# Substitutions in a minibinder against a bacterial O-methyltransferase

The target was the bacterial enzyme demethylrebeccamycin-D-glucose O-methyltransferase.

Target sequence: MRDHSAAIAGYWDAAAASFDEEPDHGLRADATRAAWAALLRSWLPAPPAEVLDAGCGTGSLSLLLAEDGHRVVGVDLSQKMIQRARAKFAAAQVEGRFLVGDAAVPPADGTSFDAVLCRHLIWTLPDPVAALREWVARLRPGGRLVLVEGRWGRSGEGSAPYADGAGGLPWQAGVGAADLAACVRPLVAGLRIEPLSDVQDLWGGAAVSDERYALIGEAGEIRG

Starting minibinder, 89 residues: SEAEEVIEEIAELLDEFRDAVEAGDYDLAEDILYKILDDMEYLVFLNRGGKYNYLGEEAWKAIYKILAPYMSDEQKAVYQFLFKQMMNY

Backbone model:
């Protein structure tokens, strides 16, 4: 499947230059940036926390976390996305660590995290349940899994791959909150779901018609 | 050590970068440039607290001189910020 990863990385490399034109990607509007910052603060432990941004893209959420005092590791398959994330951090004069790699299998460098954040990555994954297990395994006891996801169609049906090598995706049209919760619940000690579709500031002030939500899970305590 | 391995890799990548430029393969040269930046960032991370201060100020300046003619303004800004972080530890 390494050939499929290269094609997927190539697709996102090509998208990187215009990626931030979407309001919820670039966070250029003050109201949109403030709305995301407030939600991240409500979802994550108080800074400083060590946070993995799985599928960080151009680093917009990573930047909000770093500006709040968190220690951020961003992982993305696209070299071009990572370079744009680094440029944002340099411009803001904040430190972060960025890795080109498969966010579904983050590098095994011995690092455990206080939180794993994943926004709009899961639809691209061939085995999203395996990724969920991996992310939970990287959490410290009591750590948080924060998934910002949505559904814009029916999963697994009739769609052409979004890129060469991306065939057979179980959730290419997104995943509903109930279905995602069913996959996450066995992995965590508790979870909750926050509907986000009606929070227009997140979407550049626009009304949206599809399902958008955050799922917040808490890893169990592990006796030493 | 891990820092020594990263420094050795940077040296190898610089040789490959020069070869790619000499061959006119600027797509390959850009790919190698990204790998060098990845390694430089990792070296800054490893050197937090000054434990792995193997690659000094003069080396950072020399590497920049080699790479800068082929860097975008954004890449230059990234390099200079990493350099600043290394020098401030």
């Amino acid at each position: 499947m390494r050939d499929h990863s290269a094609a997927i990385a190539g697709y996102w490399d090509a998208a990187a230059a215009s990626f931030d034109e979407e309001p919820d990607h670039g966070l250029r509007a003050d109201a949109t940036r403030a709305a995301w910052a407030a939600l991240l603060r409500s979802w994550l432990p108080a800074p400083p926390a060590e946070v993995l941004d799985a599928g960080c893209g151009t680093g917009s959420l990573s930047l909000l976390l770093a500006e709040d005092g968190h220690r951020v590791v961003g992982v993305d398959l696209s070299q071009k996305m990572i370079q744009r994330a680094r440029a944002k951090f340099a411009a803001a004069q904040v430190e972060g660590r960025f890795l080109v790699g498969d966010a579904a299998v983050p590098p095994a460098d011995g690092t455990s995290f206080d939180a794993v954040l994943c926004r709009h990555l899961i639809w691209t994954l061939p085995d999203p349940v395996a990724a969920l297990r991996e992310w939970v395994a990287r959490l410290r006891p009591g750590g948080r899994l924060v998934l910002v996801e949505g559904r814009w169609g029916r999963s697994g049906e009739g769609s052409a791959p979004y890129a060469d090598g991306a065939g057979g995706l179980p959730w290419q049209a997104g995943v509903g909150a109930a279905d995602l919760a069913a996959c996450v619940r066995p992995l965590v000690a508790g979870l909750r779901i926050e509907p986000l579709s009606d929070v227009q500031d997140l979407w550049g002030g626009a009304a949206v018609s599809d399902e958008r939500y955050a799922l917040i899970g808490e890893a169990g305590e592990i006796r030493g | 050590s891990e820092a020594e391995e990263v420094i050795e890799e940077i040296a190898e990548l610089l040789d490959e970068f020069r070869d790619a430029v000499e061959a006119g393969d600027y797509d390959l040269a850009e790919d190698i440039l990204y790998k060098i930046l990845d390694d430089m960032e990792y070296l800054v991370f490893l050197n937090r607290g000054g434990k792995y201060n193997y690659l000094g100020e003069e080396a950072w300046k020399a590497i920049y001189k080699i790479l800068a003619p082929y860097m975008s303004d954004e890449q230059k800004a990234v390099y200079q910020f990493l350099f600043k972080q290394m020098m401030n530890y």

The site comprised a helical stretch of the target (Gln79 to Ala90), the following loop (Gln93 to Gly96) and strands carrying Arg71 to Val73 and Arg97 to Leu99. The binder met it with helices 2 and 4. All structures and binding effects are model predictions, and experiments might show otherwise.

Each candidate was compared with the parent sequence, the best design at that point. Substitutions were carried forward only where stated.

## Candidate 1

The binder received Tyr34Asp, Glu41Asp and Phe81Ser. Tyr34 had lain against target Gln79, Lys80 and Gln83, Glu41 had engaged Arg86, Arg97 and the Phe98 backbone, and Phe81 had covered Phe89, Ala90, Gln93 and Val94.

This candidate was predicted to bind far worse and could not be placed reliably. Shortening all three side chains probably cost reach and packing.

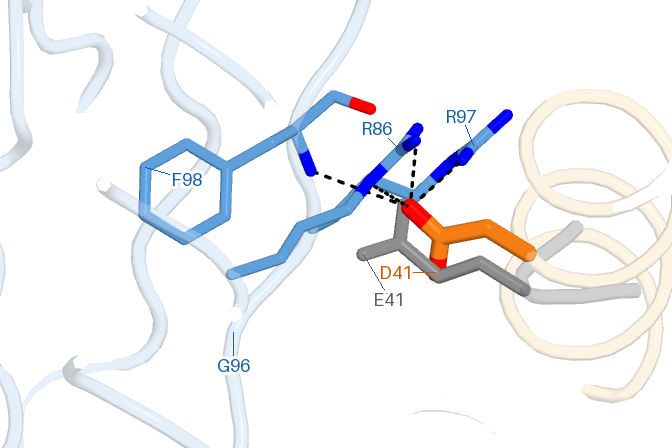
Glu41Asp near target Arg86, Arg97 and Phe98, with the old side chain gray, the new one orange and target residues blue. These views use one predicted model apiece and draw its polar contacts as dashes; some don't hold up in repeat predictions, and the text doesn't count them.

## Candidate 2

Asp38Glu and Glu41Asp exchanged acid lengths on binder helix 2, alongside Gln85Tyr on helix 4. Both acids had formed salt bridges with target Arg86, and Gln85 had touched target Glu95.

Predicted binding was far worse, with no dependable pose. Charge was conserved, so carboxylate placement or the tyrosine's bulk may have been responsible.

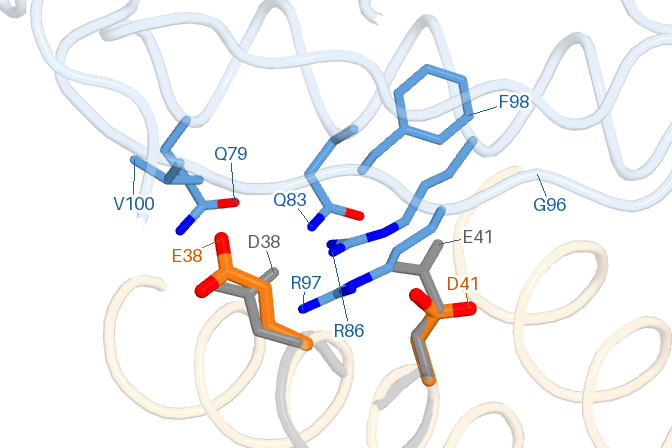
Glu41Asp and Asp38Glu, overlaid on the parent pose near target Gln79, Arg86 and Arg97.

## Candidate 3

Phe45Trp enlarged an aromatic residue on helix 2 that had rested only on target Arg97.

The candidate was predicted to bind far better and became the parent sequence. Trp45 spread across target Arg71, Val73, Glu95, Gly96 and Arg97. Binder Asp38 gained a salt bridge and a backbone hydrogen bond with target Arg97, while Phe81 traded target Phe89 for Glu95. The broader indole probably suited this surface because it can cover both valine and the flanks of arginines.

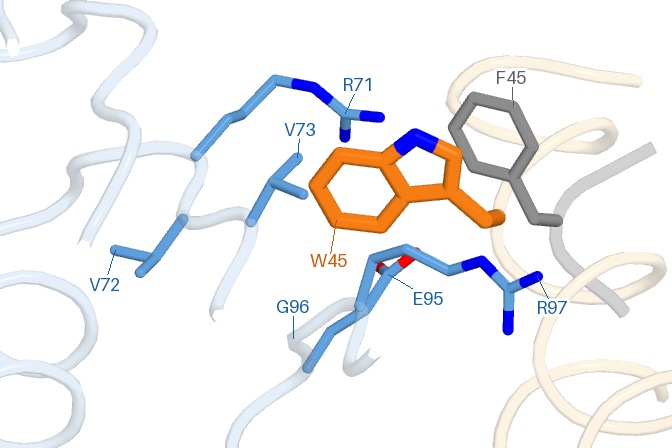
Phe45Trp beside target Arg71, Val73, Glu95, Gly96 and Arg97.

## Candidate 4

Glu41Leu put a hydrocarbon on helix 2 where the acid had paired with target Arg86 and Arg97 and hydrogen-bonded to the Phe98 backbone.

Binding was predicted to be far worse, and no convincing complex emerged. Leucine can make none of those polar interactions, which likely explained the loss.

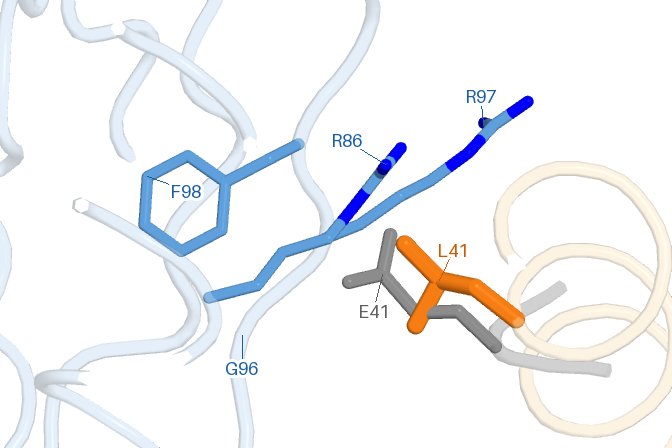
Glu41Leu beside target Arg86, Arg97 and Phe98.

## Candidate 5

Lys61Glu reversed a charge on binder helix 3, at a position without persistent target contact.

Predicted binding was essentially unchanged. The glutamate also found no lasting partner, presumably lying too far from the site to matter.

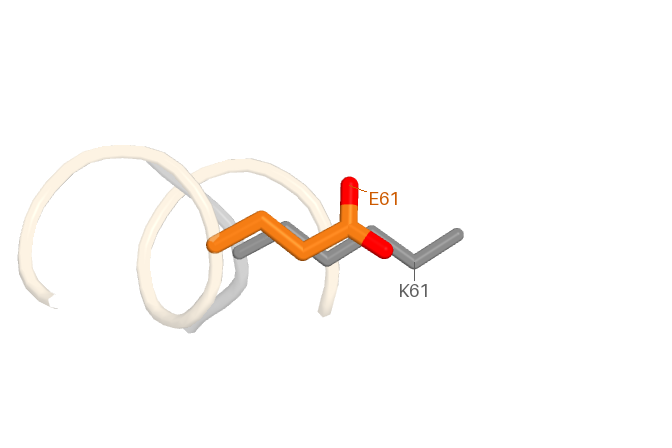
Lys61Glu, with no target residue near enough to draw.

## Candidate 6

Tyr42Asp, Trp45Arg and Arg48Glu altered helix 2 and the following loop. Tyr42 had leaned on target Arg97, Trp45 had spanned the strands, and Arg48 had touched the similarly charged target Arg71.

The combination was predicted to bind far worse, and its placement was uncertain. Losing aromatic packing, or putting Arg45 among target arginines, may have outweighed any charge relief at position 48.

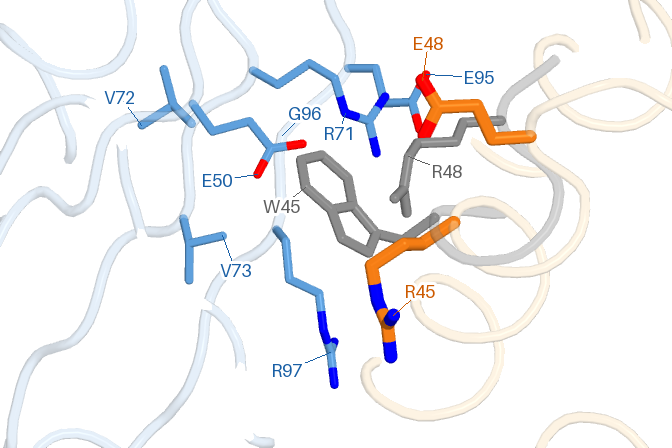
Trp45Arg and Arg48Glu, overlaid on the parent pose near target Glu50, Arg71 and Arg97.

## Candidate 7

On helix 4, Phe81Asn replaced the ring that had covered target Ala90, Gln93, Val94 and Glu95.

The candidate was predicted to bind about as well as its parent. Asn81 still touched Ala90 and Gln93 and hydrogen-bonded to the Val94 backbone. Helix 2 contacts also shifted: Trp45 gained a backbone hydrogen bond with target Arg71, for example, while Glu41 lost packing against target Arg86. Gains and losses may have balanced.

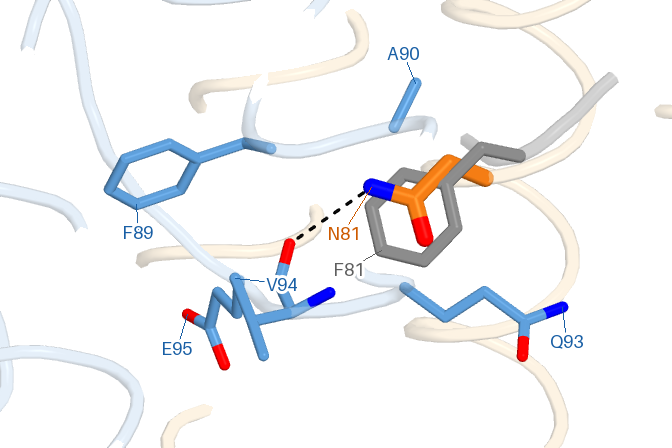
Phe81Asn beside target Ala90, Gln93 and Val94.

## Candidate 8

Asp38Tyr came with Val78Leu and Lys84Tyr. Asp38 had paired with target Arg86 and Arg97; on helix 4, Val78 had touched Arg86 and Lys84 had hydrogen-bonded to target Gln93.

Far worse binding was predicted, without a trustworthy pose. Removing an acid beside the arginines was a plausible cause, although added bulk at any of the three positions could have contributed.

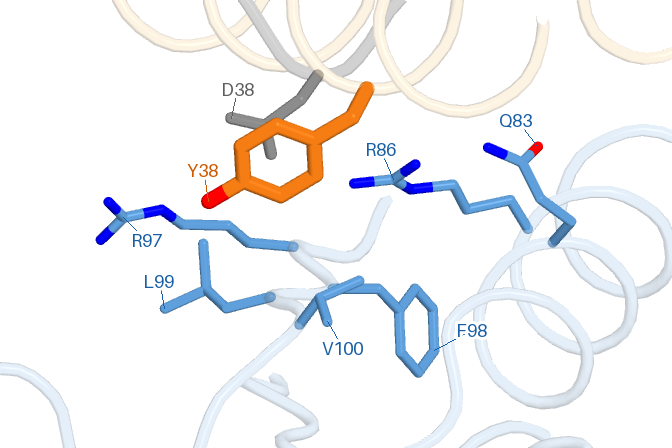
Asp38Tyr beside target Gln83, Arg86 and Arg97.

## Candidate 9

Arg48Ala trimmed the binder loop residue that had rested against target Arg71 despite their shared charge.

This made little difference to predicted binding. Ala48 only grazed Arg71, and binder Val44 picked up contact with target Glu95. Reduced repulsion may have offset the lost packing.

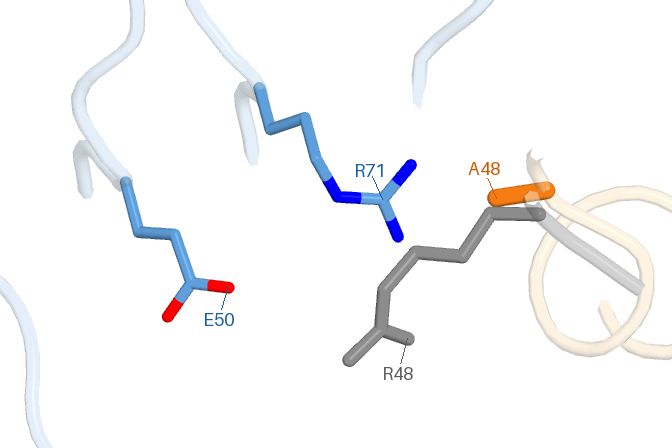
Arg48Ala near target Glu50 and Arg71.

## Candidate 10

Glu74Arg reversed the charge of a helix 4 residue that had touched target Ala87.

The candidate was predicted to bind far worse, leaving no reliable interface to inspect. A long cation was probably unwelcome beside a target helix bearing Lys80, Arg84 and Arg86.

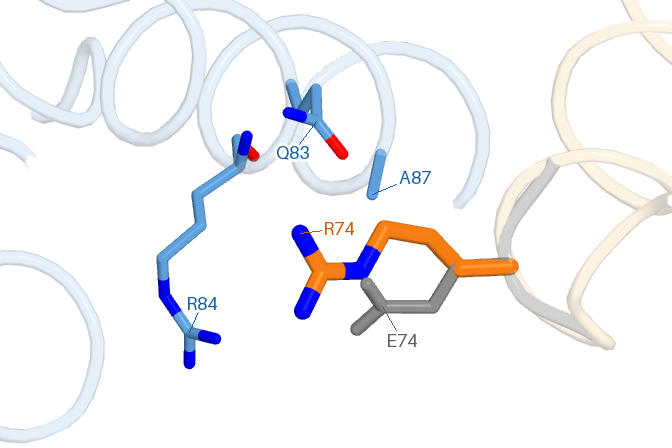
Glu74Arg, overlaid on the parent pose near target Gln83, Arg84 and Ala87.

## Candidate 11

Val6Ala, Glu74Asp and Met86Ala shortened three binder side chains. Glu74 had contacted target Ala87, whereas Val6 on helix 1 and Met86 on helix 4 had no consistent target partners.

This set was predicted to bind better, and all three substitutions entered the parent sequence. Asp74 kept the negative charge and the Ala87 contact, and neither alanine engaged the target steadily. The contacts did not explain the gain, and no substitution could be credited alone.

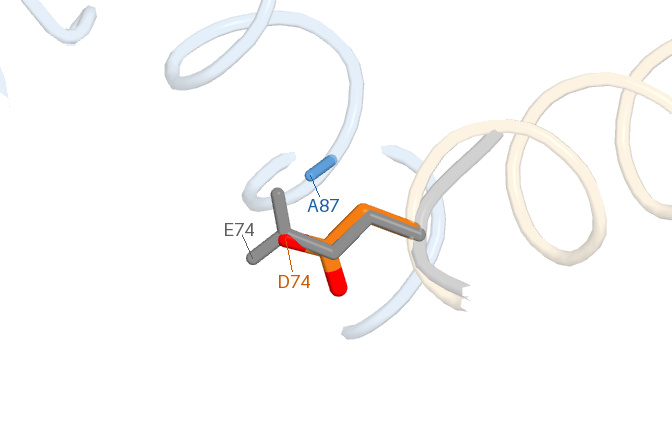
Glu74Asp beside target Ala87.

## Candidate 12

Leu37Val, Asp38Lys and Phe81Tyr were combined. Leu37 on helix 2 had made no sustained target contact, Asp38 had bridged target Arg86 and Arg97, and Phe81 had covered Ala90 and the target loop.

Predicted binding became far worse, with no well-defined pose. Lysine may have repelled the arginines, but its effect could not be separated from the other changes.

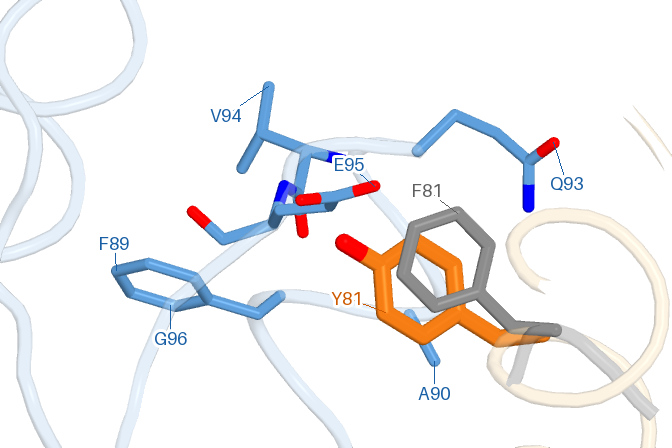
Phe81Tyr, overlaid on the parent pose near target Ala90, Gln93, Val94 and Glu95.

## Candidate 13

Arg48Val placed a branched side chain in the binder loop, where arginine had touched target Arg71.

The candidate was predicted to bind worse. Val48 still contacted Arg71, while binder Val78 lost target Ala87. Since alanine had been tolerated in the previous parent, charge removal seemed an unlikely cause; valine's branching may instead have strained the loop.

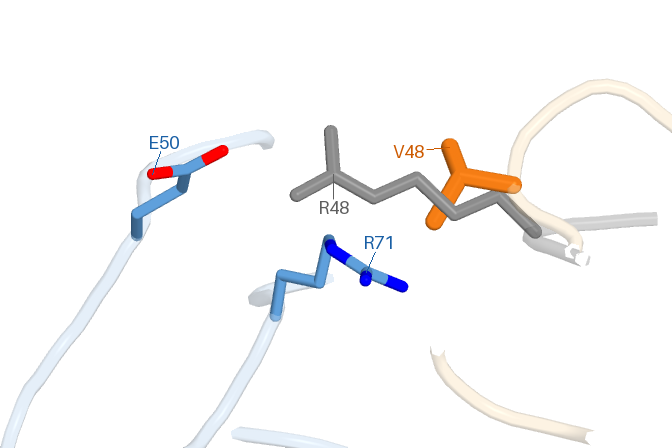
Arg48Val near target Glu50 and Arg71.

## Candidate 14

Helix 2 received Glu30Gln, Asp38Phe and Trp45Asp. Glu30 had paired with target Lys80 and Asp38 with Arg86 and Arg97, while Trp45 had covered Arg71, Val73, Gly96 and Arg97.

The prediction was for far worse binding, and the binder's position was unresolved. The likely cause was some combination of lost salt bridges and lost indole packing.

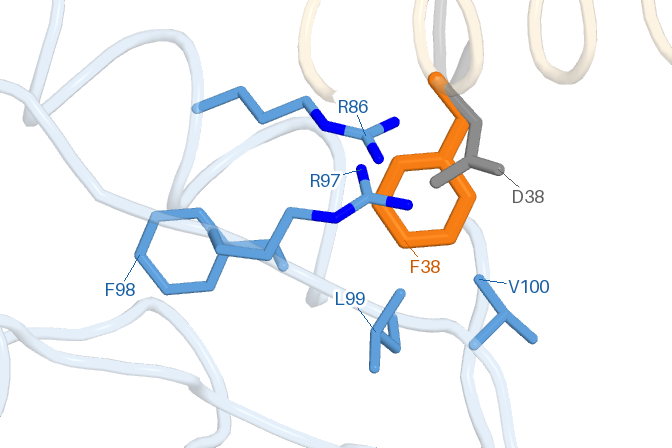
Asp38Phe, overlaid on the parent pose near target Arg86, Arg97 and Phe98.

## Candidate 15

Trp45Tyr, Phe81Ala and Gln85Glu were made together. Trp45 had lain across the target strands, Phe81 against the target loop, and Gln85 had hydrogen-bonded to target Glu95.

This candidate was predicted to bind far worse and gave no credible pose. Smaller side chains may have thinned both packing patches, and Glu85 could have repelled Glu95.

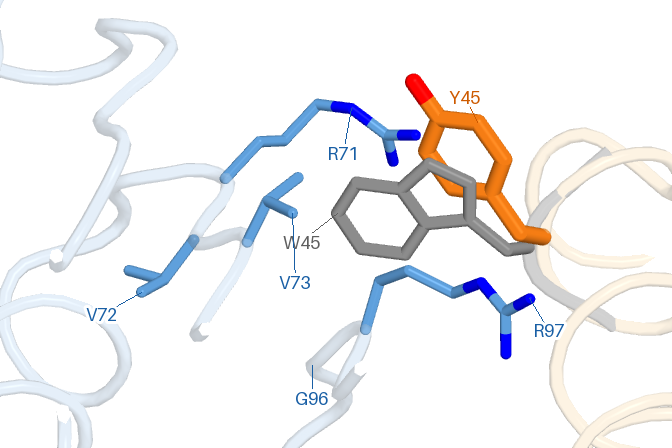
Trp45Tyr, overlaid on the parent pose near target Arg71, Val73 and Arg97.

## Candidate 16

Phe81Tyr alone added a hydroxyl to the binder ring that had contacted target Ala90, Gln93, Val94 and Glu95.

Binding was predicted to be far worse. Tyr81 hydrogen-bonded to the backbones of Gln93, Val94 and Glu95, and binder Trp45 gained contact with Glu95, but binder Gln85 lost its hydrogen bond and packing there. Because the smaller, polar asparagine had been tolerated earlier, tyrosine's extra length seemed a likelier problem than its polarity.

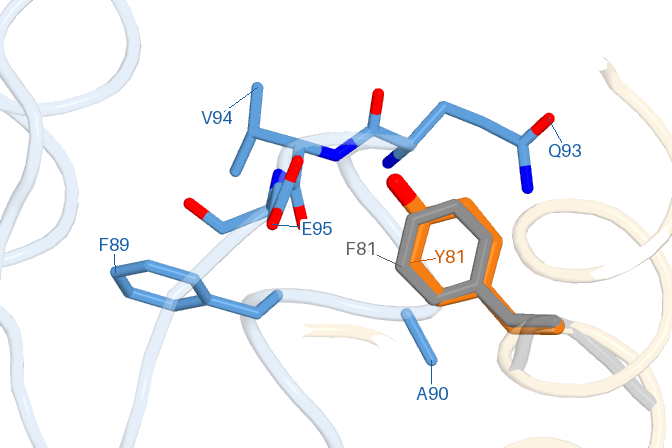
Phe81Tyr beside target Ala90, Gln93, Val94 and Glu95.

## Candidate 17

The binder received Asp38Asn, Phe81Leu and Ala86Ser. Asp38 had paired with target Arg86 and Arg97, Phe81 had rested on the target loop, and Ala86 had lacked a stable target contact.

Far worse binding was predicted, and no reliable arrangement was found. Neutralizing Asp38 may have weakened attraction to the arginines, though the other substitutions could have shared responsibility.

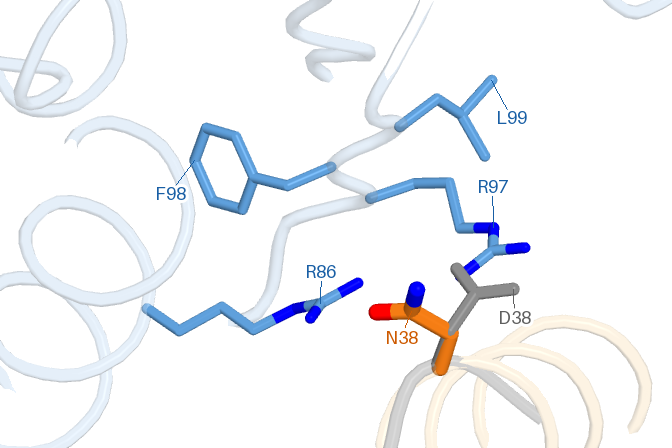
Asp38Asn beside target Arg86, Arg97 and Phe98.

## The resulting design and the target's preferences

Candidate 11 was the best overall. It carried Val6Ala, Phe45Trp, Glu74Asp and Met86Ala and was predicted to bind far better than the start, with a confidently modelled interface.

Final sequence: SEAEEAIEEIAELLDEFRDAVEAGDYDLAEDILYKILDDMEYLVWLNRGGKYNYLGEEAWKAIYKILAPYMSDDQKAVYQFLFKQAMNY

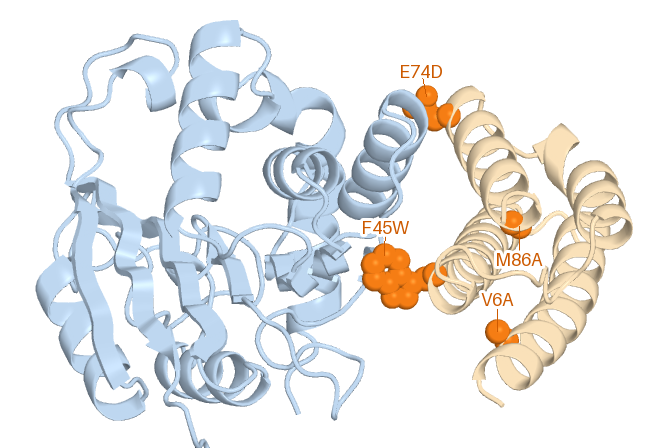
The final complex, with the target pale blue, the binder pale orange and side chains differing from the start as orange spheres.

The predictions favored acids on binder helix 2 facing target Arg86 and Arg97, next to a broad aromatic group over the strands. The clearest evidence supported glutamate at position 41, which also reached the target's Phe98 backbone, and tryptophan at 45. Aspartate at 38 appeared useful too, although it was never changed alone. Binder Glu30 and Tyr34 engaged target Lys80, and Tyr42 rested on target Arg97, but their individual value was untested.

On helix 4, the predictions favored an acid over arginine at position 74, and accepted phenylalanine or asparagine at 81. Binder Val78 lay against the target helix, while Lys84 and Gln85 hydrogen-bonded to the target loop.

The predictions argued against leucine at 41, valine at 48, arginine at 74 and tyrosine at 81, and against every tested combination that changed several contacting residues at once. As Tyr81 showed, additional hydrogen bonds did not guarantee better predicted binding.